The starting design is a 77-residue helical minibinder, modelled with its third and fourth helices against a DUF4258 domain-containing protein from Pseudonocardiaceae. Every structure and binding outcome described here is computed rather than measured.

Target sequence: MPWNYWHRIELFRIDRGRRVLQHSQDVDDHGPYVCRGAEEWARIVTEDHLERWSLPHGRWLVVVWRLDQERSPVAKLCEVRLNWNGRPSESDITDSTRFRGIRG

Starting binder: MSVAEEALAGLKRAQKADSVDEQFARMREVFERYASKNPNVQSLFDLMLRVQGSSDEQRLIVIRAIIRRAKQHVAAQ

Co-folded model of the target and the binder:
Amino acid sequence: MPWNYWHRIELFRIDRGRRVLQHSQDVDDHGPYVCRGAEEWARIVTEDHLERWSLPHGRWLVVVWRLDQERSPVAKLCEVRLNWNGRPSESDITDSTRFRGIRG
Amino acid sequence: MSVAEEALAGLKRAQKADSVDEQFARMREVFERYASKNPNVQSLFDLMLRVQGSSDEQRLIVIRAIIRRAKQHVAAQ
Repeated sequence: MPWNYWHRIELFRIDRGRRVLQHSQDVDDHGPYVCRGAEEWARIVTEDHLERWSLPHGRWLVVVWRLDQERSPVAKLCEVRLNWNGRPSESDITDSTRFRGIRG
Repeated sequence: MSVAEEALAGLKRAQKADSVDEQFARMREVFERYASKNPNVQSLFDLMLRVQGSSDEQRLIVIRAIIRRAKQHVAAQ
């Protein structure tokens, strides 16, 4: 296929200034947030994962990569830092138009 | 009850539906009733609309995020 929406979401715990890979997943969907707001999507997906799996409080980093058809990274879409305290993050629900997708 | 509290209650009821399609449809009905009355509720509606063509997994993630953010709004007022 000449085009695909494969992307990789990597979740790192920040431990003493170092990135420790906690979780990685490859997803092939239209990723409306990846195309229109990779940072917002990264935050939403990650908070959902942290809450559902009751992962520890602390500092986390999410990296999202665009992949080619063979699942190889070809571009970094974003890096998002999160401070997880076991509660929903302060919402930025007031301005969804500020979150734009991947710059083409 | 405030508009945000009424919307949250409706969204929680919508989440009890048996399928993602039905949850989404019922949430849309809640938003159509309340979103024009509260900018925070409108922002949640905008978020839901951005994923309306997405997979069940993505839509479920966003539905849960909408509930989380609605709860945060109610708690802050």

On binder helix 3, L47 rests against target I44, while R50 lies along target R36 and forms a salt bridge with E40. On helix 4, Q58 meets target D29 and W41, and I61 sits among target W41, I44, V45 and D48. Binder R64, R68 and R69 pair with the acidic side chains of a target helix. Each trial substitutes residues in the best binder so far, called the reference.

## Trial 1: L44F/Q58F/V62D

Binder L44 has no lasting contact, Q58 hydrogen-bonds to target D29 and lies against W41, and V62 grazes target W41. L44F/Q58F/V62D is predicted to weaken binding greatly. No reliable pose emerges. A carboxylate beside the tryptophan may be costly, as may the bulk of F58.

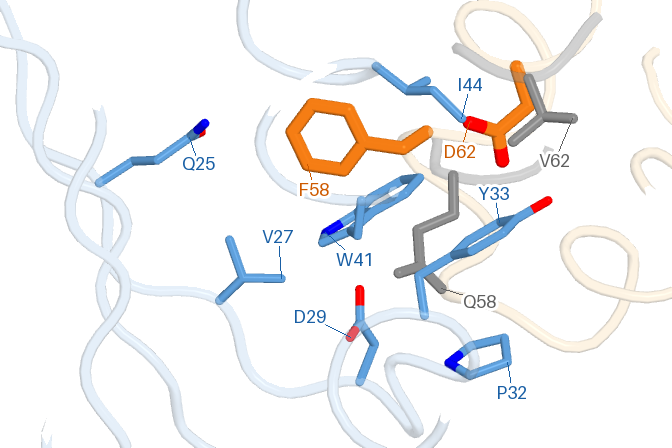
Q58F and V62D overlaid on the reference pose near target D29 and W41, with old side chains gray, new ones orange and target residues blue. In every panel, a dashed line is a polar contact in that particular model; only those that persist from model to model count as bonds in the text.

## Trial 2: S43I/L44Q

Neither S43 nor L44 of the binder contacts the target consistently. With S43I/L44Q, predicted affinity falls sharply. The binder shifts, placing I43 against target S96 and F99, with Q44 just reaching target I93. The new hydrophobic side chain may favor a poorer placement.

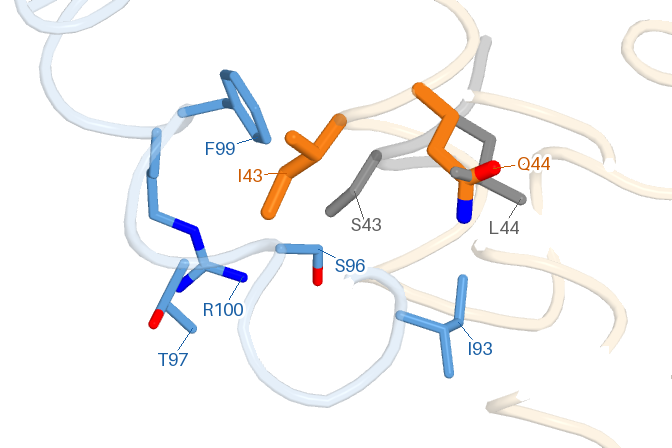
S43I and L44Q near target I93, S96 and F99, with the old binder overlaid on the new pose.

## Trial 3: N40S/Q58N/R68Y

Binder N40 has no regular partner, Q58 meets target D29 and W41, and R68 pairs with target D48 and E51 beside P88. Modelled target engagement is greatly reduced by N40S/Q58N/R68Y. The binder cannot be placed with confidence, perhaps because tyrosine cannot replace the arginine's salt bridges.

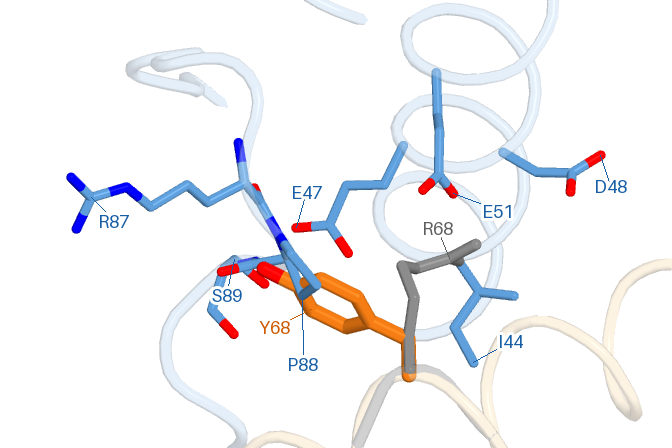
R68Y overlaid on the reference pose near target D48, E51 and P88.

## Trial 4: R50Q/Q58K/R69V

Binder R50 and R69 both pair with target E40, and Q58 hydrogen-bonds to target D29. Computationally, R50Q/Q58K/R69V binds far less favorably than the reference. Its pose is uncertain. Depriving E40 of both arginines may contribute, although Q58K could also matter.

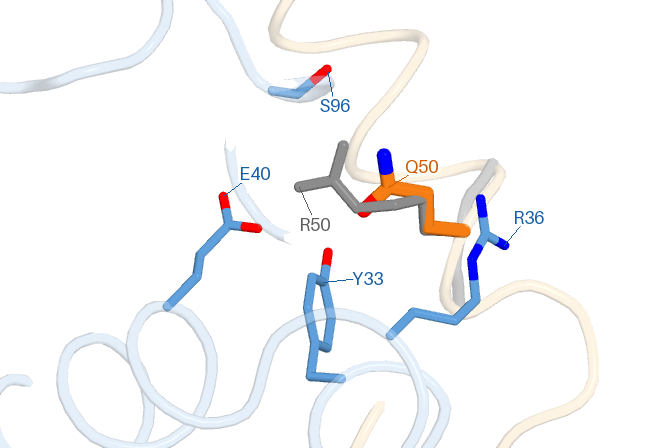
R50Q overlaid on the reference pose near target R36 and E40.

## Trial 5: R50Y/R64M

Binder R50 contacts target R36 and E40, while R64 pairs with target D48 beside the similarly charged R52. The predicted outcome for R50Y/R64M is a large loss. No dependable pose is found. Methionine would relieve repulsion from R52, but the bridge to D48 may be worth more.

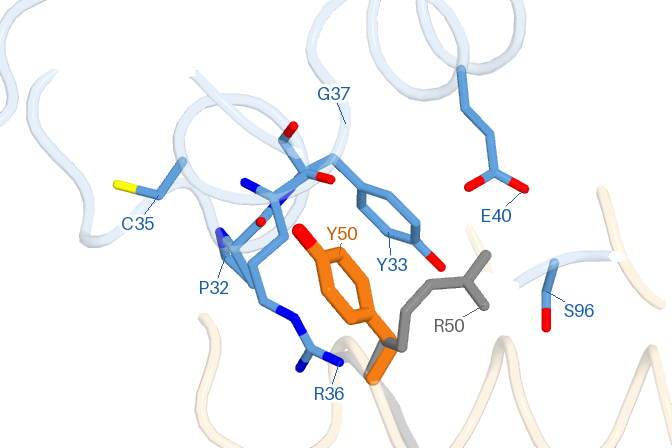
R50Y overlaid on the reference pose near target C35, R36 and E40.

## Trial 6: N40S/L44E/S54R

Binder N40 and L44 in helix 3, and S54 in the following loop, all lack stable target contacts. N40S/L44E/S54R is expected to weaken binding severely. The pose is unresolved, and the earlier contacts do not explain why.

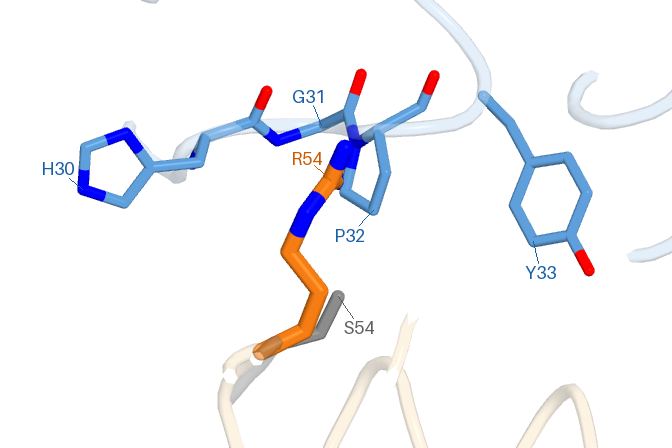
S54R overlaid on the reference pose near target H30, P32 and Y33.

## Trial 7: R50N/Q72N

Binder R50 pairs with target E40 alongside R36, and Q72 in helix 4 brushes target P88. R50N/Q72N improves predicted affinity and becomes the reference. N50 has no persistent contact, N72 settles against target P88, and binder S55 gains a backbone hydrogen bond with target D29. Removing a positive charge near R36, or fitting a shorter amide against the proline, may outweigh the lost bridge.

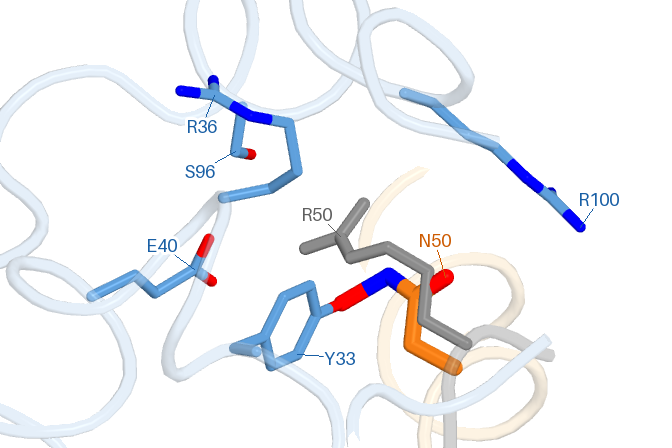
R50N near target Y33, R36 and E40.

## Trial 8: N50Y/G53V/Q58I

Binder N50 and loop residue G53 have no regular partners, while Q58 lies against target D29 and W41. Modelled engagement improves with N50Y/G53V/Q58I, and all three substitutions are carried forward.

Y50 makes a backbone hydrogen bond with target H30 and covers V34 and C35. V53 grazes target H30, and I58 keeps the glutamine's packing partners. Binder S54 replaces S55 in hydrogen-bonding to target D29, and binder S43 gains a hydrogen bond to target R36. The ring plausibly fills space that asparagine leaves open, and isoleucine may suit the tryptophan, but neither effect is isolated.

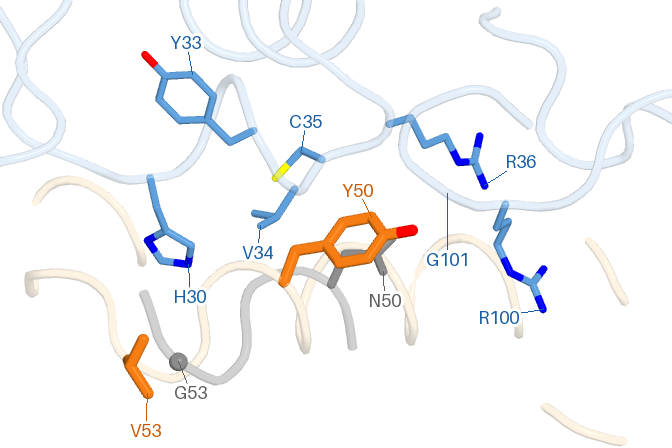
N50Y and G53V near target H30, V34 and C35.

## Trial 9: L47Y/I61L

Binder L47 now rests against target C35 and I44, and I61 against target D48. Computationally, L47Y/I61L binds much less favorably than the reference. No reliable pose remains. Tyrosine may be too large here, or leucine's different branching may spoil the fit.

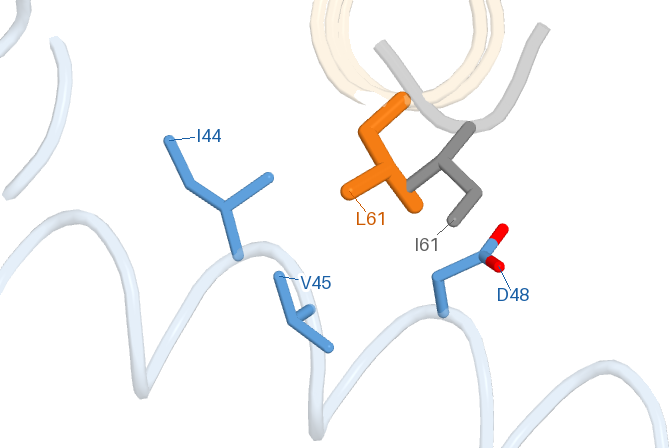
I61L near target I44, V45 and D48.

## Trial 10: L47Q/R64Q/R68H

Binder L47 touches target C35 and I44, while R64 and R68 pair with target D48 and E51, respectively. The predicted outcome for L47Q/R64Q/R68H is a heavy loss. Placement becomes uncertain, probably because nonpolar packing and charge pairing are weakened together.

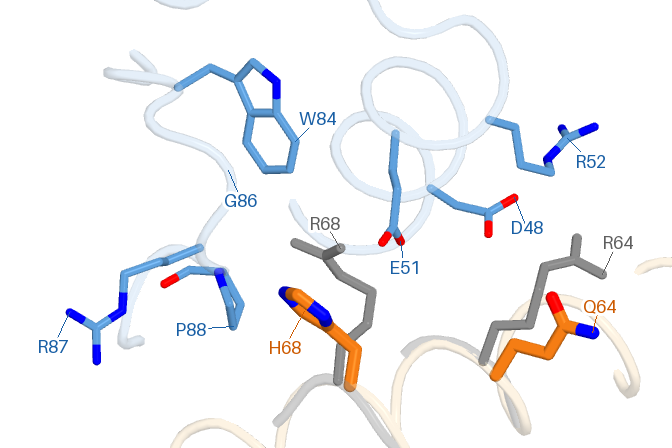
R64Q and R68H overlaid on the reference pose near target D48, E51 and R52.

## Trial 11: A65L/R68Y

Binder A65 lightly touches target I44, and R68 contacts target E51 and P88. A65L/R68Y is predicted to weaken binding greatly. The model settles on no clear pose. Leucine may crowd I44, and a second loss involving R68Y suggests, without proving, that the arginine matters.

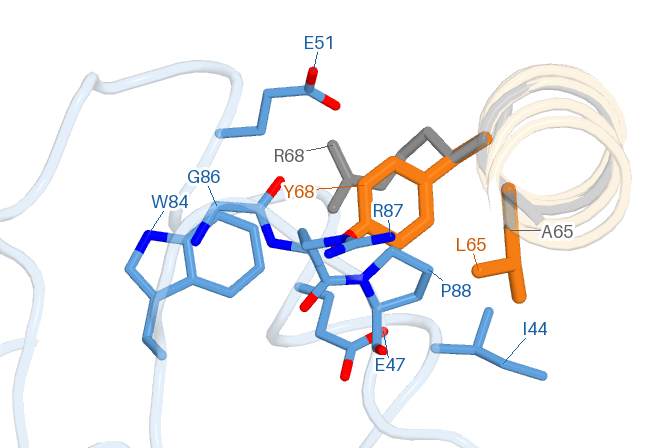
A65L and R68Y overlaid on the reference pose near target I44, E51 and P88.

## Trial 12: Y50N/H73L

Binder Y50 engages target H30, V34 and C35, while H73 in helix 4 just reaches target E90. Y50N/H73L sharply lowers predicted affinity. In a shifted pose, N50 retains only target C35, L73 has no stable partner, and binder R69 leaves target P88. Asparagine served in an earlier reference, but this arrangement may depend on the ring; H73L could also contribute.

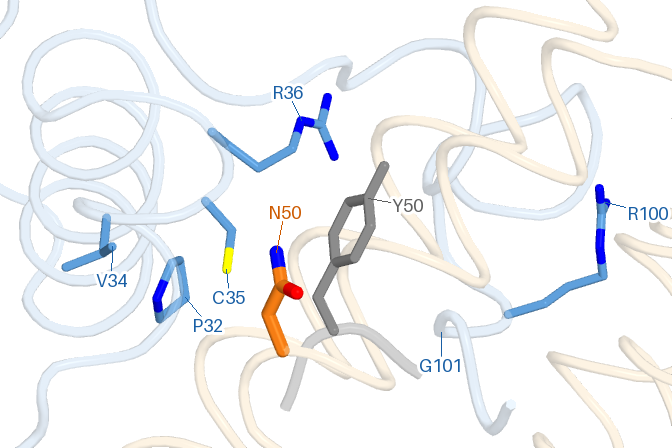
Y50N near target V34, C35 and R36.

## Trial 13: S43A/Y50M/R69F

Binder S43 hydrogen-bonds to target R36, Y50 covers target V34 and C35, and R69 pairs with target E40 beside I44 and P88. Modelled engagement is greatly reduced by S43A/Y50M/R69F. The pose is undetermined. Nonpolar replacements cannot reproduce the side-chain hydrogen bonding or charge pairing, which may explain the loss.

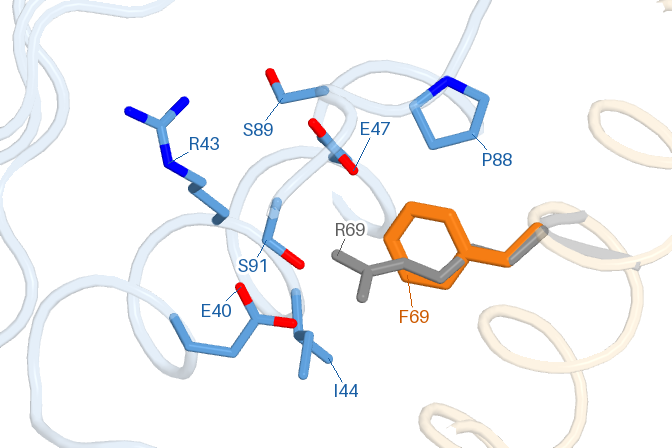
R69F overlaid on the reference pose near target E40, I44 and P88.

## Trial 14: N40V/Q42S

In binder helix 3, N40 grazes target I93 and Q42 has no lasting contact. Computationally, N40V/Q42S binds less favorably than the reference. Neither new residue holds a contact, but the pose moves, bringing binder V62 against target W41 and binder R69 against target I93. These added contacts leave the decline unexplained.

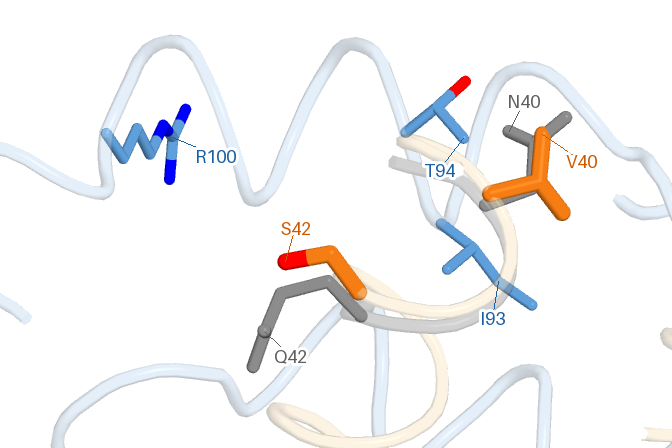
N40V and Q42S near target I93, T94 and R100.

## Trial 15: Q42D/R69N/N72D

Binder Q42 lacks a regular partner, R69 pairs with target E40, and N72 hydrogen-bonds to target R87 beside P88. The predicted outcome for Q42D/R69N/N72D is a large loss. No convincing pose results. Removing an arginine while adding carboxylates probably suits this acidic surface poorly.

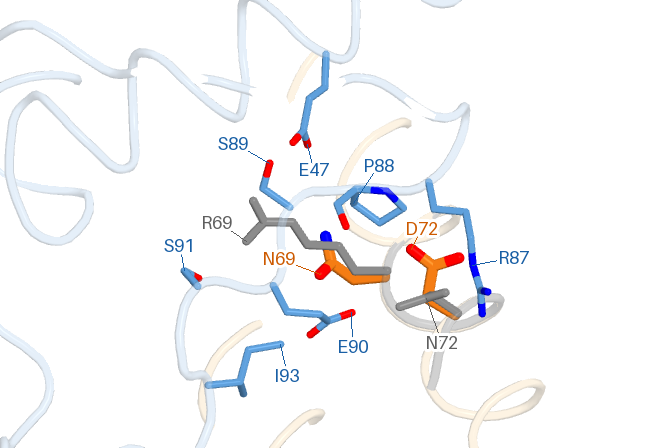
R69N and N72D overlaid on the reference pose near target E47, R87, P88 and E90.

## Trial 16: Q42E/R68M

Binder R68 pairs with target E51 and leans on P88, whereas Q42 has no stable contact. Q42E/R68M is expected to weaken binding severely. The binder has no reliable placement. Methionine offers length without charge, so the lost salt bridge is a likely cause, possibly compounded by the added glutamate.

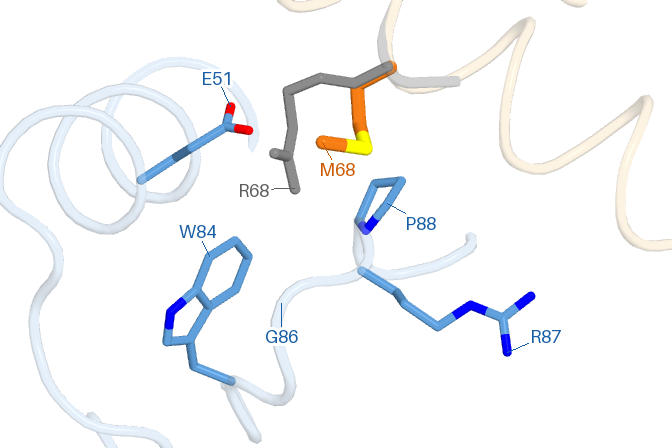
R68M overlaid on the reference pose near target E51 and P88.

## Trial 17: R64Y/N72S

Binder R64 contacts target D48 and R52, and N72 contacts target R87 and P88. With R64Y/N72S, predicted affinity drops steeply. The pose is again unresolved. Tyrosine cannot form the bridge to D48, and serine may be too short to reach R87.

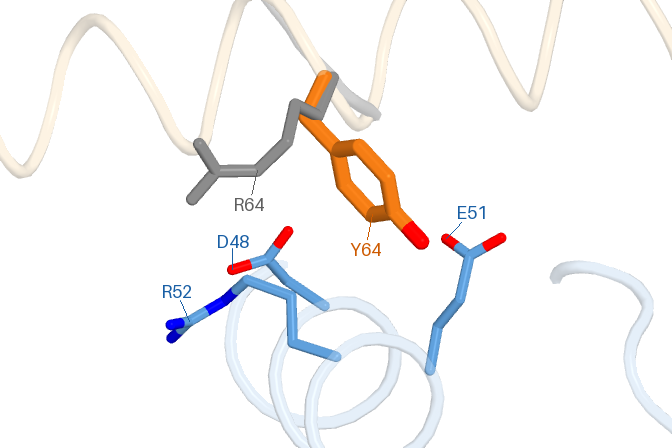
R64Y overlaid on the reference pose near target D48, E51 and R52.

## Trial 18: Q42M/L47D/I61P

Binder Q42 has no consistent partner, L47 lies against target C35 and I44, and I61 against target D48. Modelled engagement is greatly reduced by Q42M/L47D/I61P. No dependable pose emerges. Aspartate would bring charge into a nonpolar contact, and proline probably distorts helix 4.

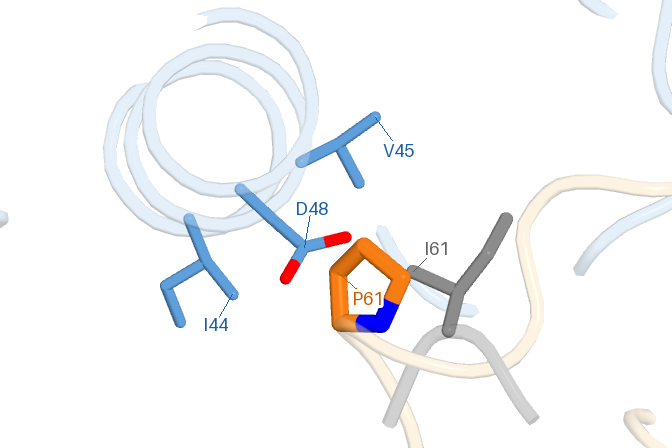
I61P near target I44, V45 and D48.

## The resulting design

The best design is that of trial 8, which differs from the start by R50Y/G53V/Q58I/Q72N. It is predicted to bind far better than the starting design, through a confidently modelled interface.

Final binder: MSVAEEALAGLKRAQKADSVDEQFARMREVFERYASKNPNVQSLFDLMLYVQVSSDEIRLIVIRAIIRRAKNHVAAQ

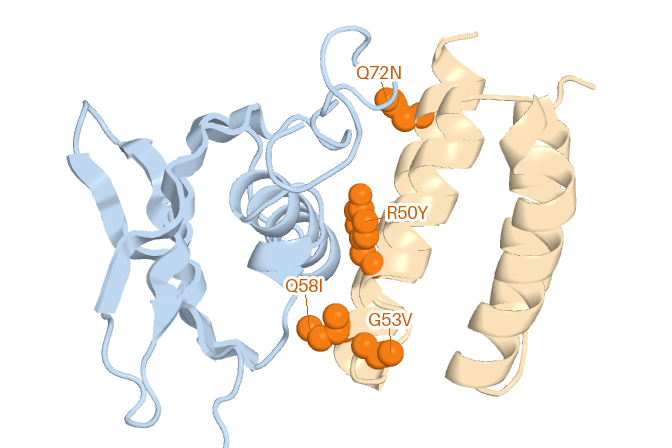
The final complex, with the target pale blue, the binder pale orange and side chains that differ from the start as orange spheres.

Because every trial combines substitutions, preferences at single positions remain inferences. The predictions favor arginines at binder positions 64, 68 and 69, facing target D48, E51 and E40, respectively. They also favor aliphatic packing, with binder L47 against target C35 and I44, I58 against target D29 and W41, and I61 against target D48. Tyrosine at binder position 50 appears to suit target H30, V34 and C35, although it does not rescue the variant that also carries R64M.

Around these contacts, the favored design uses short polar side chains. Binder S43, S54 and N72 hydrogen-bond to target R36, D29 and R87, respectively, and binder D46 forms a salt bridge with target R100. The predictions argue against neutralizing the three interface arginines of helix 4, adding acidic residues near the interface, enlarging L47 or making it polar, and placing proline within the binding helix.